# An antibody Fv against a Spirulina NfeD family protein

A phenylalanine in a loop near the target's N-terminus was the landmark of this site, with nonpolar heavy-chain side chains gathered around its ring. The target was an NfeD family protein from Spirulina, possibly a single domain of it. Every structure and binding outcome described here was computed, and none was measured.

Target: MNTRFLVNQPQFFPTPIPGVITDTVTLDQKGRIRFQGSFYPAQLAEQNMSDELSPGTTVQVLGRLGITLLIRPV

Starting Fv: VH: QVQLVQSGSELKKPGASVKVSCKASEYALLLKTLNWVKQAPGQGFEWMGWIDKNKGEPTYAQGFTGRFVFSLDTSVSTAYLQISSLKAEDTATYYCANMLLGALEYWGQGTTVTVSS VL: DVVMTQTPPSLPVNPGEPASISCRSSQSLLGSSGTNFLHWYLQKPGQSPQLLIYKASNRASGVPDRFSGSGSGTDFTLKISWVEAEDVGVYFCSQYLNKRTTFGGGTKLEIK

Structure prediction before any mutation:
Amino acid sequence: MNTRFLVNQPQFFPTPIPGVITDTVTLDQKGRIRFQGSFYPAQLAEQNMSDELSPGTTVQVLGRLGITLLIRPV
Amino acid sequence: QVQLVQSGSELKKPGASVKVSCKASEYALLLKTLNWVKQAPGQGFEWMGWIDKNKGEPTYAQGFTGRFVFSLDTSVSTAYLQISSLKAEDTATYYCANMLLGALEYWGQGTTVTVSS
Amino acid sequence: DVVMTQTPPSLPVNPGEPASISCRSSQSLLGSSGTNFLHWYLQKPGQSPQLLIYKASNRASGVPDRFSGSGSGTDFTLKISWVEAEDVGVYFCSQYLNKRTTFGGGTKLEIK
Repeated sequence: MNTRFLVNQPQFFPTPIPGVITDTVTLDQKGRIRFQGSFYPAQLAEQNMSDELSPGTTVQVLGRLGITLLIRPV
Repeated sequence: QVQLVQSGSELKKPGASVKVSCKASEYALLLKTLNWVKQAPGQGFEWMGWIDKNKGEPTYAQGFTGRFVFSLDTSVSTAYLQISSLKAEDTATYYCANMLLGALEYWGQGTTVTVSS
Repeated sequence: DVVMTQTPPSLPVNPGEPASISCRSSQSLLGSSGTNFLHWYLQKPGQSPQLLIYKASNRASGVPDRFSGSGSGTDFTLKISWVEAEDVGVYFCSQYLNKRTTFGGGTKLEIK
């Protein structure tokens, strides 16, 4: 099976779930987040929001696109 | 998932006002911004601006800073585009849309406003 | 404002042939981490727009792999490796830079 050609679909939670930034997230750079006991890549869902999220910042996790979590500031 | 449902098409006379609604599904509320886009008949798209659903603060594109008002009623998960003093040039299909990762991913079905004497 | 110039305005194509649409921006759309903030949409007759390609080269959900996007900075291309009847419609590029969106003028793809 060649999963490289399957386009991932965004998957949203019914309500946001908190997570904590561990590596800085910017508008055009993925970072990392601790979420439900594990670490994941993270990216800002909406690029007309905060420009930078530093380590230790609590954020809302809205869902995922593949393995990358879609996040926003509180 | 994310769904945006707009109000029905409107026929108006010059000088009147119109208020287009855009109702967001439960999942659409996760996305903080709602964009408005104009498409005149046979034309391309003009981005009109957006409103922050949490703060209720609109940002208008150049050319849409006068007769156009974005607003929210959070009690019914609905955004509004109001156009006052309608002109023939306001004849268009108006779309609401949510942005994801810098692109307009989720679009309403469009509301056609026709302004004729 | 970032001006998006899209060519050609009309593109008649025989079914099964490739198609290519160009989009050029007045400013670089390349972010500091290598992301290009350029997107492609298709509006089929009588429908609202649908996202085809985001961030220059990523196919949106449900988009067939015969669609591909390429380019960086100011010059971008949407390619259809073979055109099918369902591909007719108007293709738009857009950019999202400095919290503002602008669109290209569109390319009407028609079957000859």

Numbering is sequential along each chain rather than by an antibody scheme. Fv residues and mutations are marked heavy or light, and unmarked residues belong to the target. Each mutant was built on the reference, the best design up to that point.

The phenylalanine was F12. The starting heavy chain also met the stretch from A45 to M49 and the R72 side chain, while light CDR-L1 lay against D28.

## The light-chain edge at D28

Light S33D + F37I + Y96R replaced two residues resting on D28 and a tyrosine hydrogen-bonded to the backbone of Q47 and N48. Following these mutations, the target was predicted to be bound worse than by the reference. Those bonds disappeared, and light I37 lost contact. Light D33 also set a negative charge beside D28, a likely further cost.

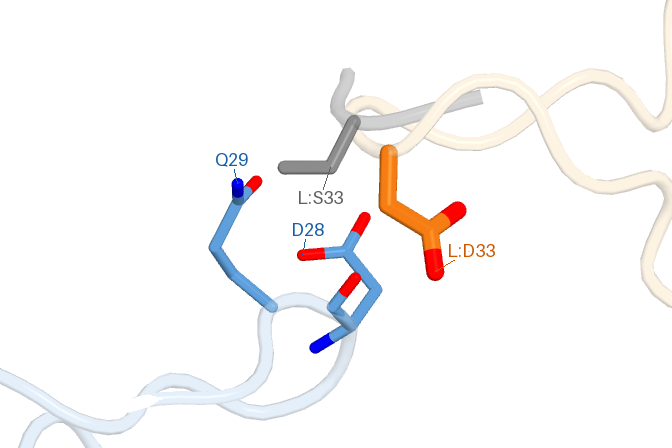
Light S33D beside D28 and Q29, with the old side chain gray, the new one orange and target residues blue. Each close-up shows one of several predicted models, with close polar atoms joined by dashes; the text follows the consensus of the predictions, so the two can differ.

In light S32N + T35R + R59L, the serine and threonine had hydrogen-bonded with D28, while the arginine had only grazed V7. The mutant's computed affinity came out behind the reference. Light R35 lay against D28 without a salt bridge, and both replaced residues' bonds were lost, suggesting that close fit mattered more here than opposite charge.

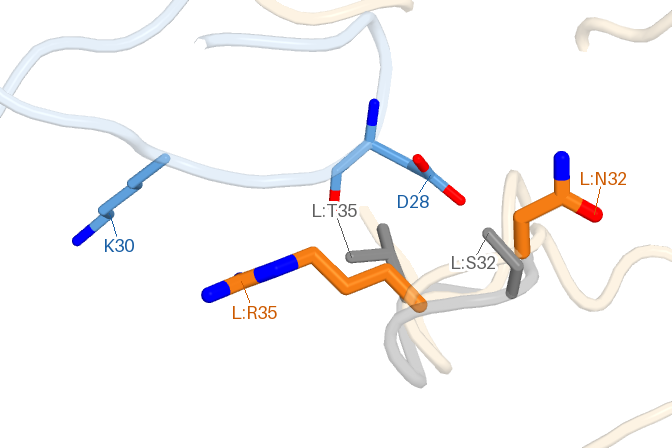
Light T35R + S32N with D28 and K30.

## The central stretch from A45 to M49

Heavy T33H + L101S came with light S33Q. Heavy T33 had hydrogen-bonded to E46 and N48, heavy L101 had covered Q43 and L70, and light S33 had touched D28 and Q29. Judged against the reference, the set greatly diminished predicted binding. No reliable pose emerged, though serine plausibly left the nonpolar surface at L70 uncovered.

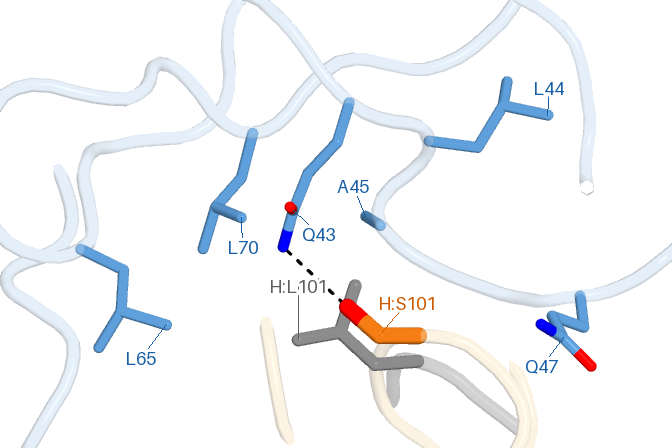
Heavy L101S with Q43, A45 and L70.

Heavy L31K + T33S, with light S61T, altered contacts to F12, E46, N48 and Q9. Afterwards the target was expected to be bound far worse than by the reference. The complex could not be modelled with confidence. A charged lysine beside the F12 ring was one possible cause.

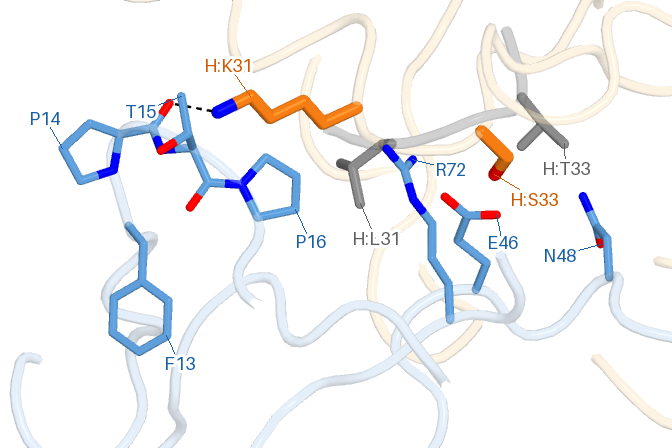
Heavy L31K + T33S near P14, E46 and N48.

Heavy T33V + W50M, with light F37W, changed the threonine bonded to E46 and N48, a tryptophan skimming N48 and a ring on D28. Predicted affinity came out about even with the reference. Heavy V33 kept the backbone bond to E46, heavy M50 rested on N48, and light W37 reached Q47. Added packing may have offset the missing hydroxyl.

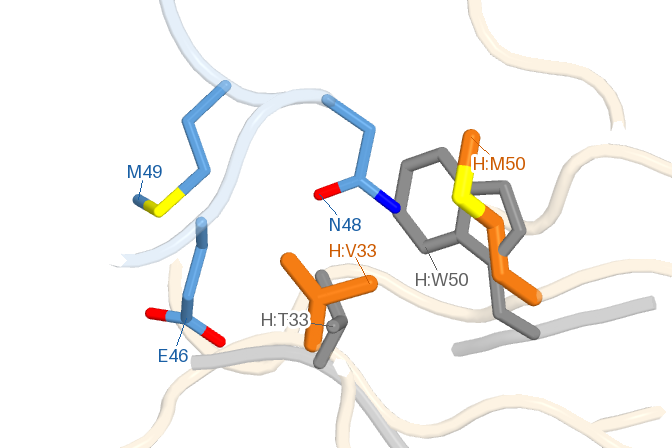
Heavy T33V + W50M with E46, N48 and M49.

Heavy L30I + T33R + L101F replaced residues lying on F12, N48 and L70, respectively. Against the reference, they conferred much weaker modelled binding. No dependable pose was found, but arginine and phenylalanine may have been too bulky for these central positions.

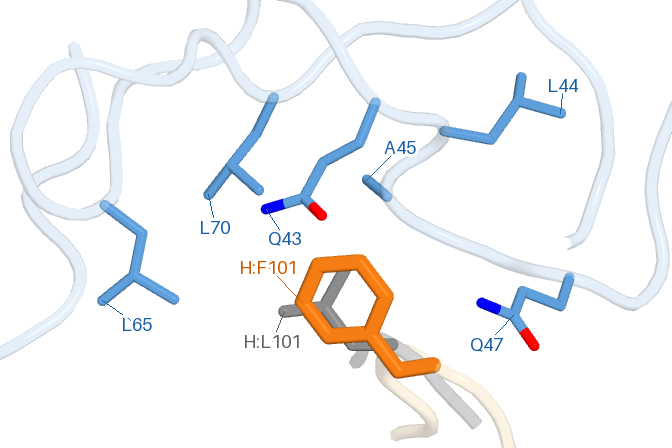
Heavy L101F laid onto the reference pose, with Q43, A45 and L70.

Heavy K32R + G102P, with light S61T, changed a lysine beside M49 and R72, a glycine brushing Q47 and a serine on Q9. With them, the target was predicted to be held far more weakly than by the reference, and the pose was uncertain. Arginine would preserve the like-charge pairing with R72, while proline could distort CDR-H3.

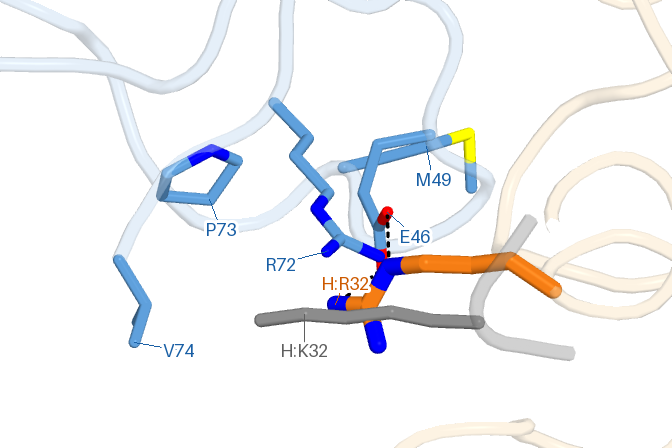
Heavy K32R with E46, M49 and R72.

Heavy T33D + L101F, with light Y96V, replaced three residues that hydrogen-bonded along A45 to N48. Computed affinity fell far behind the reference, with no trustworthy pose. Aspartate next to E46 could be repelled, and valine lacked the tyrosine's reach and hydroxyl.

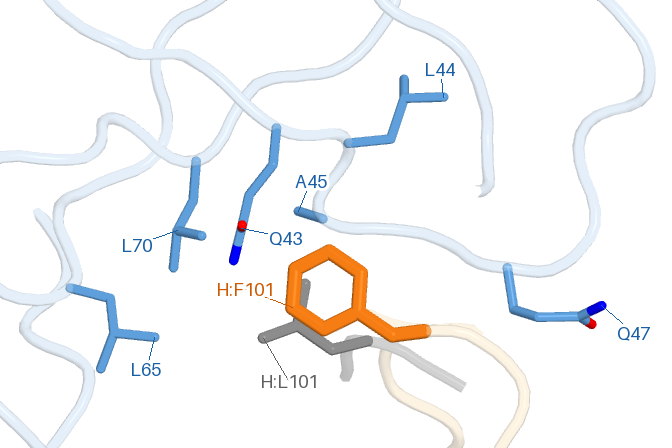
Heavy L101F with Q43, A45 and L70.

Heavy K32F + Y106L, with light S32L, altered contacts at R72, F12 and D28. Relative to the reference, they sharply reduced predicted binding. With three areas changed and no settled pose, the cause could not be located.

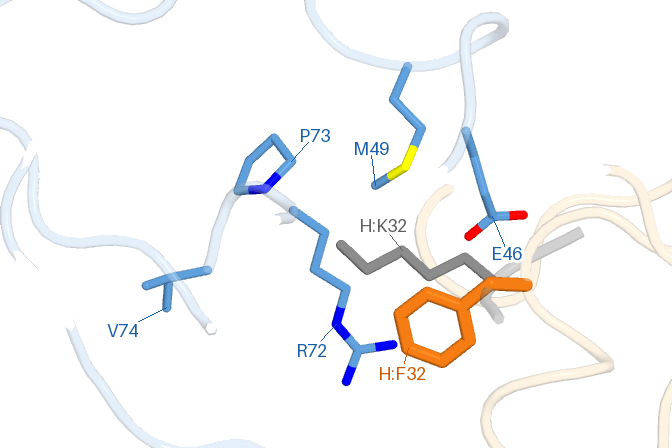
Heavy K32F laid onto the reference pose, with M49 and R72.

Heavy W50P + Y106R, with light F37W, exchanged rings near N48, F12 and D28. Following this, the target was expected to be bound much worse than by the reference. The model gave no credible arrangement. Since light F37W had appeared in a neutral mutant, suspicion fell on the proline or on the new charge near F12.

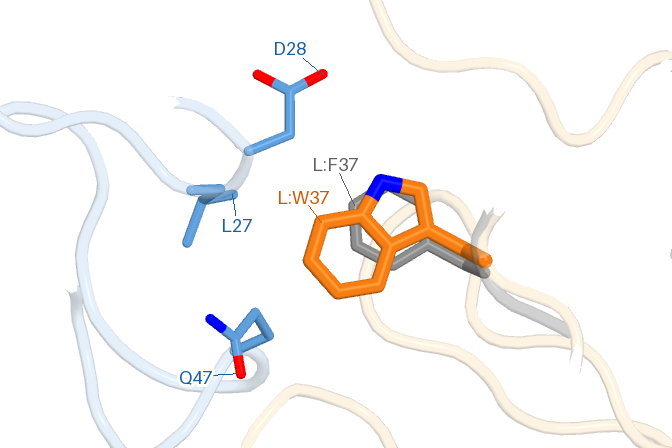
Light F37W with L27, D28 and Q47.

Heavy T33H + G102Y, with light Y54I, changed the threonine at E46 and N48 and two residues with faint contacts to Q47 and L65. Modelled affinity came out roughly level with the reference. The pose shifted, with heavy H33 bonding to E46, heavy Y102 resting on Q47 and heavy K32 leaving R72. Histidine was therefore tolerable in this combination, making it a less likely culprit in the earlier heavy T33H mutant.

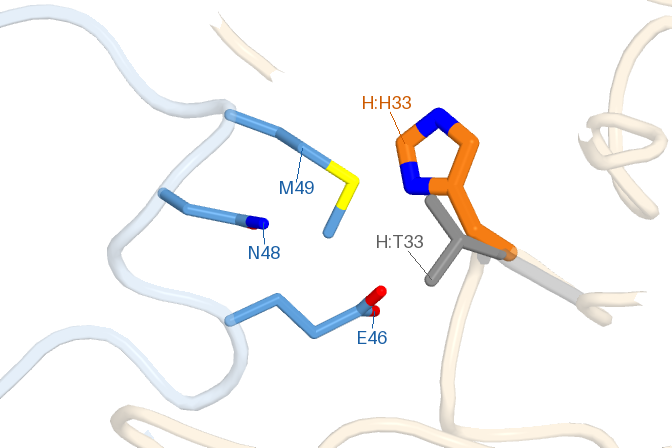
Heavy T33H with E46, N48 and M49.

## The R72 flank and CDR-H2

In heavy K32Y + K53R + N54K, only the first position had made steady contact, lying on M49 and close to the like-charged R72. Judged against the reference, the set greatly improved predicted binding, and this mutant became the reference. Heavy Y32 kept the packing and the backbone bond to E46, and hydrogen-bonded to R72. Heavy R53 made no steady contact and heavy K54 only brushed V74. Trading repulsion for a hydrogen bond was the likeliest explanation, although the tyrosine was never tested alone.

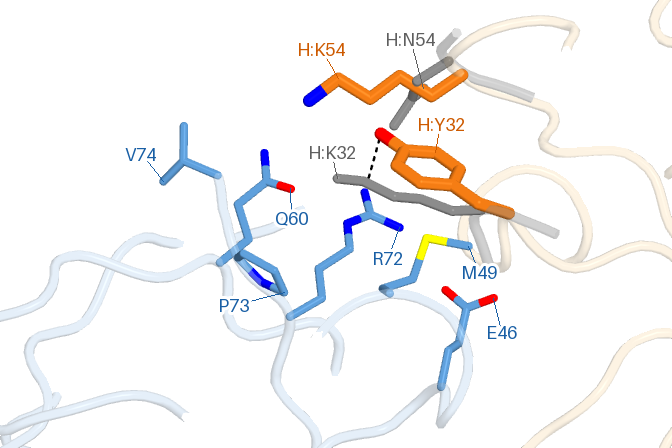
Heavy K32Y + N54K with E46, M49, R72 and V74.

Heavy W50F came with light S32Y + R59S. The tryptophan now lay on N48 and M49, the serine's backbone bonded to D28, and the arginine had no steady partner. After these mutations, the target was predicted to be bound far worse than by the reference. No firm pose resulted, but a tyrosine might have crowded the loop at D28.

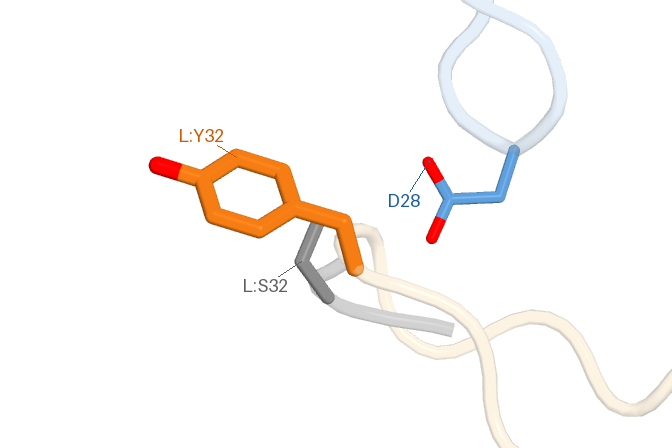
Light S32Y laid onto the reference pose, with D28.

Heavy D52N + E57K, with light S33G, replaced two acids with little or no target contact and a serine bonded to D28 and Q29. Expected affinity came out far behind the reference, and the pose was unresolved. Glycine may have loosened CDR-L1 as well as removing the serine's packing.

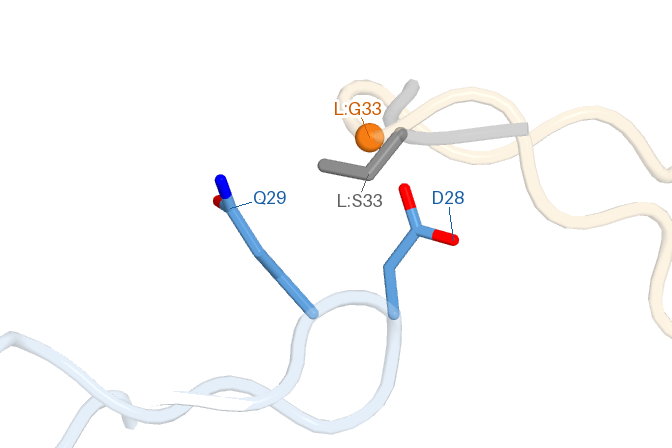
Light S33G with D28 and Q29.

Heavy Y32W + G102Y, with light S33N, altered the tyrosine bonded to R72, the glycine near Q47 and the serine at D28 and Q29. Compared with the reference, they diminished computed binding. Heavy W32 still covered M49 and R72 but lacked the bond to R72, consistent with a role for the tyrosine hydroxyl. Heavy L100 also slipped off F12 and A45, and heavy L101 off L70.

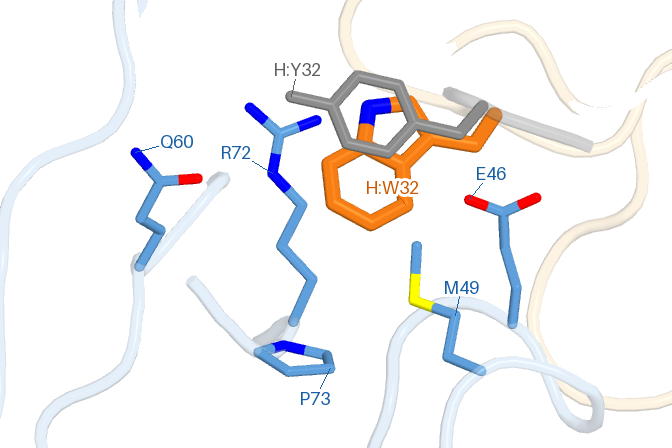
Heavy Y32W with E46, M49 and R72.

## The F12 loop and the surface between D28 and Q47

Heavy Y27D + M99Q, with light F37L, replaced a ring spanning F12 to P14, a methionine skimming E46 and a ring on L27 and D28. With these in place, the target was expected to be bound far worse than by the reference. Heavy D27 made no steady contact, the pose moved, and heavy L100 and Y106 both left F12. A small acid probably could not hold that nonpolar cluster together.

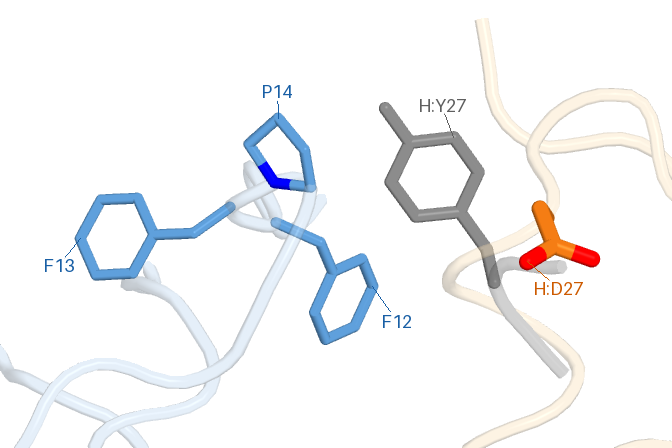
Heavy Y27D with F12, F13 and P14.

Heavy D52N + E105A, with light G31L, changed residues that had at most brushed the target, at M49 and D28. Predicted affinity came out ahead of the reference, and all three were carried forward. Light L31 packed against D28, heavy M99 settled onto E46 and Q47, and the heavy L101 backbone bonded to Q47, although light S32 and S33 each gave up a bond. Added packing, or fewer acids facing an acidic site, might explain the gain.

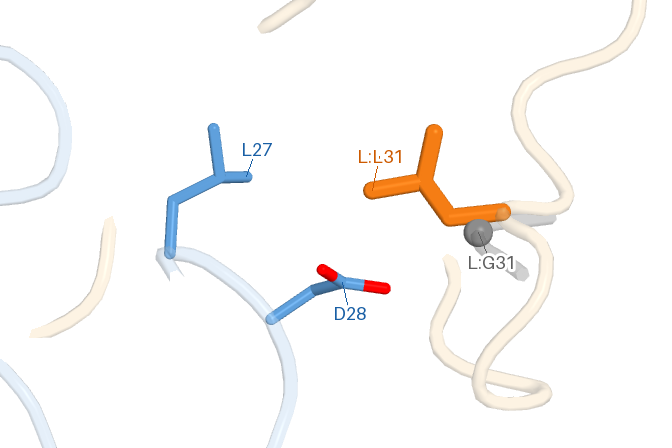
Light G31L with L27 and D28.

Heavy L101V + G102Y, with light F37L, replaced the leucine on Q43 and L70, a glycine now backbone-bonded to Q47, and the ring across L27, D28 and Q47. Against the reference, they conferred much poorer modelled binding. Heavy V101 kept its backbone bonds but fell short of L70, and light L37 hardly reached L27. New contacts from heavy Y102 to L27, D28 and Q47 apparently did not compensate.

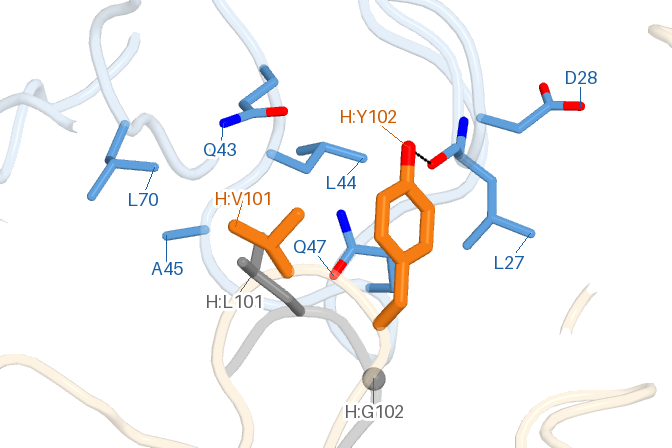
Heavy L101V + G102Y with L27, D28, Q43, Q47 and L70.

## The interface as a whole

The best design carried heavy K32Y + D52N + K53R + N54K + E105A and light G31L. It had a confidently modelled interface and was predicted to bind far better than the starting Fv.

Final Fv: VH: QVQLVQSGSELKKPGASVKVSCKASEYALLLYTLNWVKQAPGQGFEWMGWINRKKGEPTYAQGFTGRFVFSLDTSVSTAYLQISSLKAEDTATYYCANMLLGALAYWGQGTTVTVSS VL: DVVMTQTPPSLPVNPGEPASISCRSSQSLLLSSGTNFLHWYLQKPGQSPQLLIYKASNRASGVPDRFSGSGSGTDFTLKISWVEAEDVGVYFCSQYLNKRTTFGGGTKLEIK

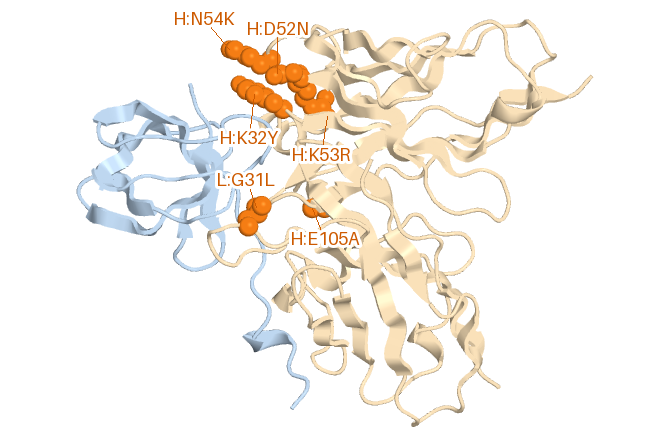
The final complex, with the target pale blue, the Fv pale orange and side chains differing from the start as orange spheres.

Because mutations came in groups, preferences at single positions remained inferences. The predictions favored a nonpolar enclosure for F12, built from heavy V2, Y27, L30, L31 and L100. Beside R72 they favored heavy Y32, a neutral ring able to hydrogen-bond. Heavy L101 paired with the A45 backbone and reached L70, and every mutant replacing it fared far worse. Heavy T33 suited E46 and N48, though valine and histidine were tolerated in combination.

On the light chain, the predictions favored leucine at 31, small hydroxyl residues at 32, 33 and 35, and aromatic rings at 37 and 96 reaching Q47. Light K99 supplied a salt bridge to D51. They argued against charges around F12, like charges facing R72, D28 or E46, and shorter side chains at heavy 101 or light 37.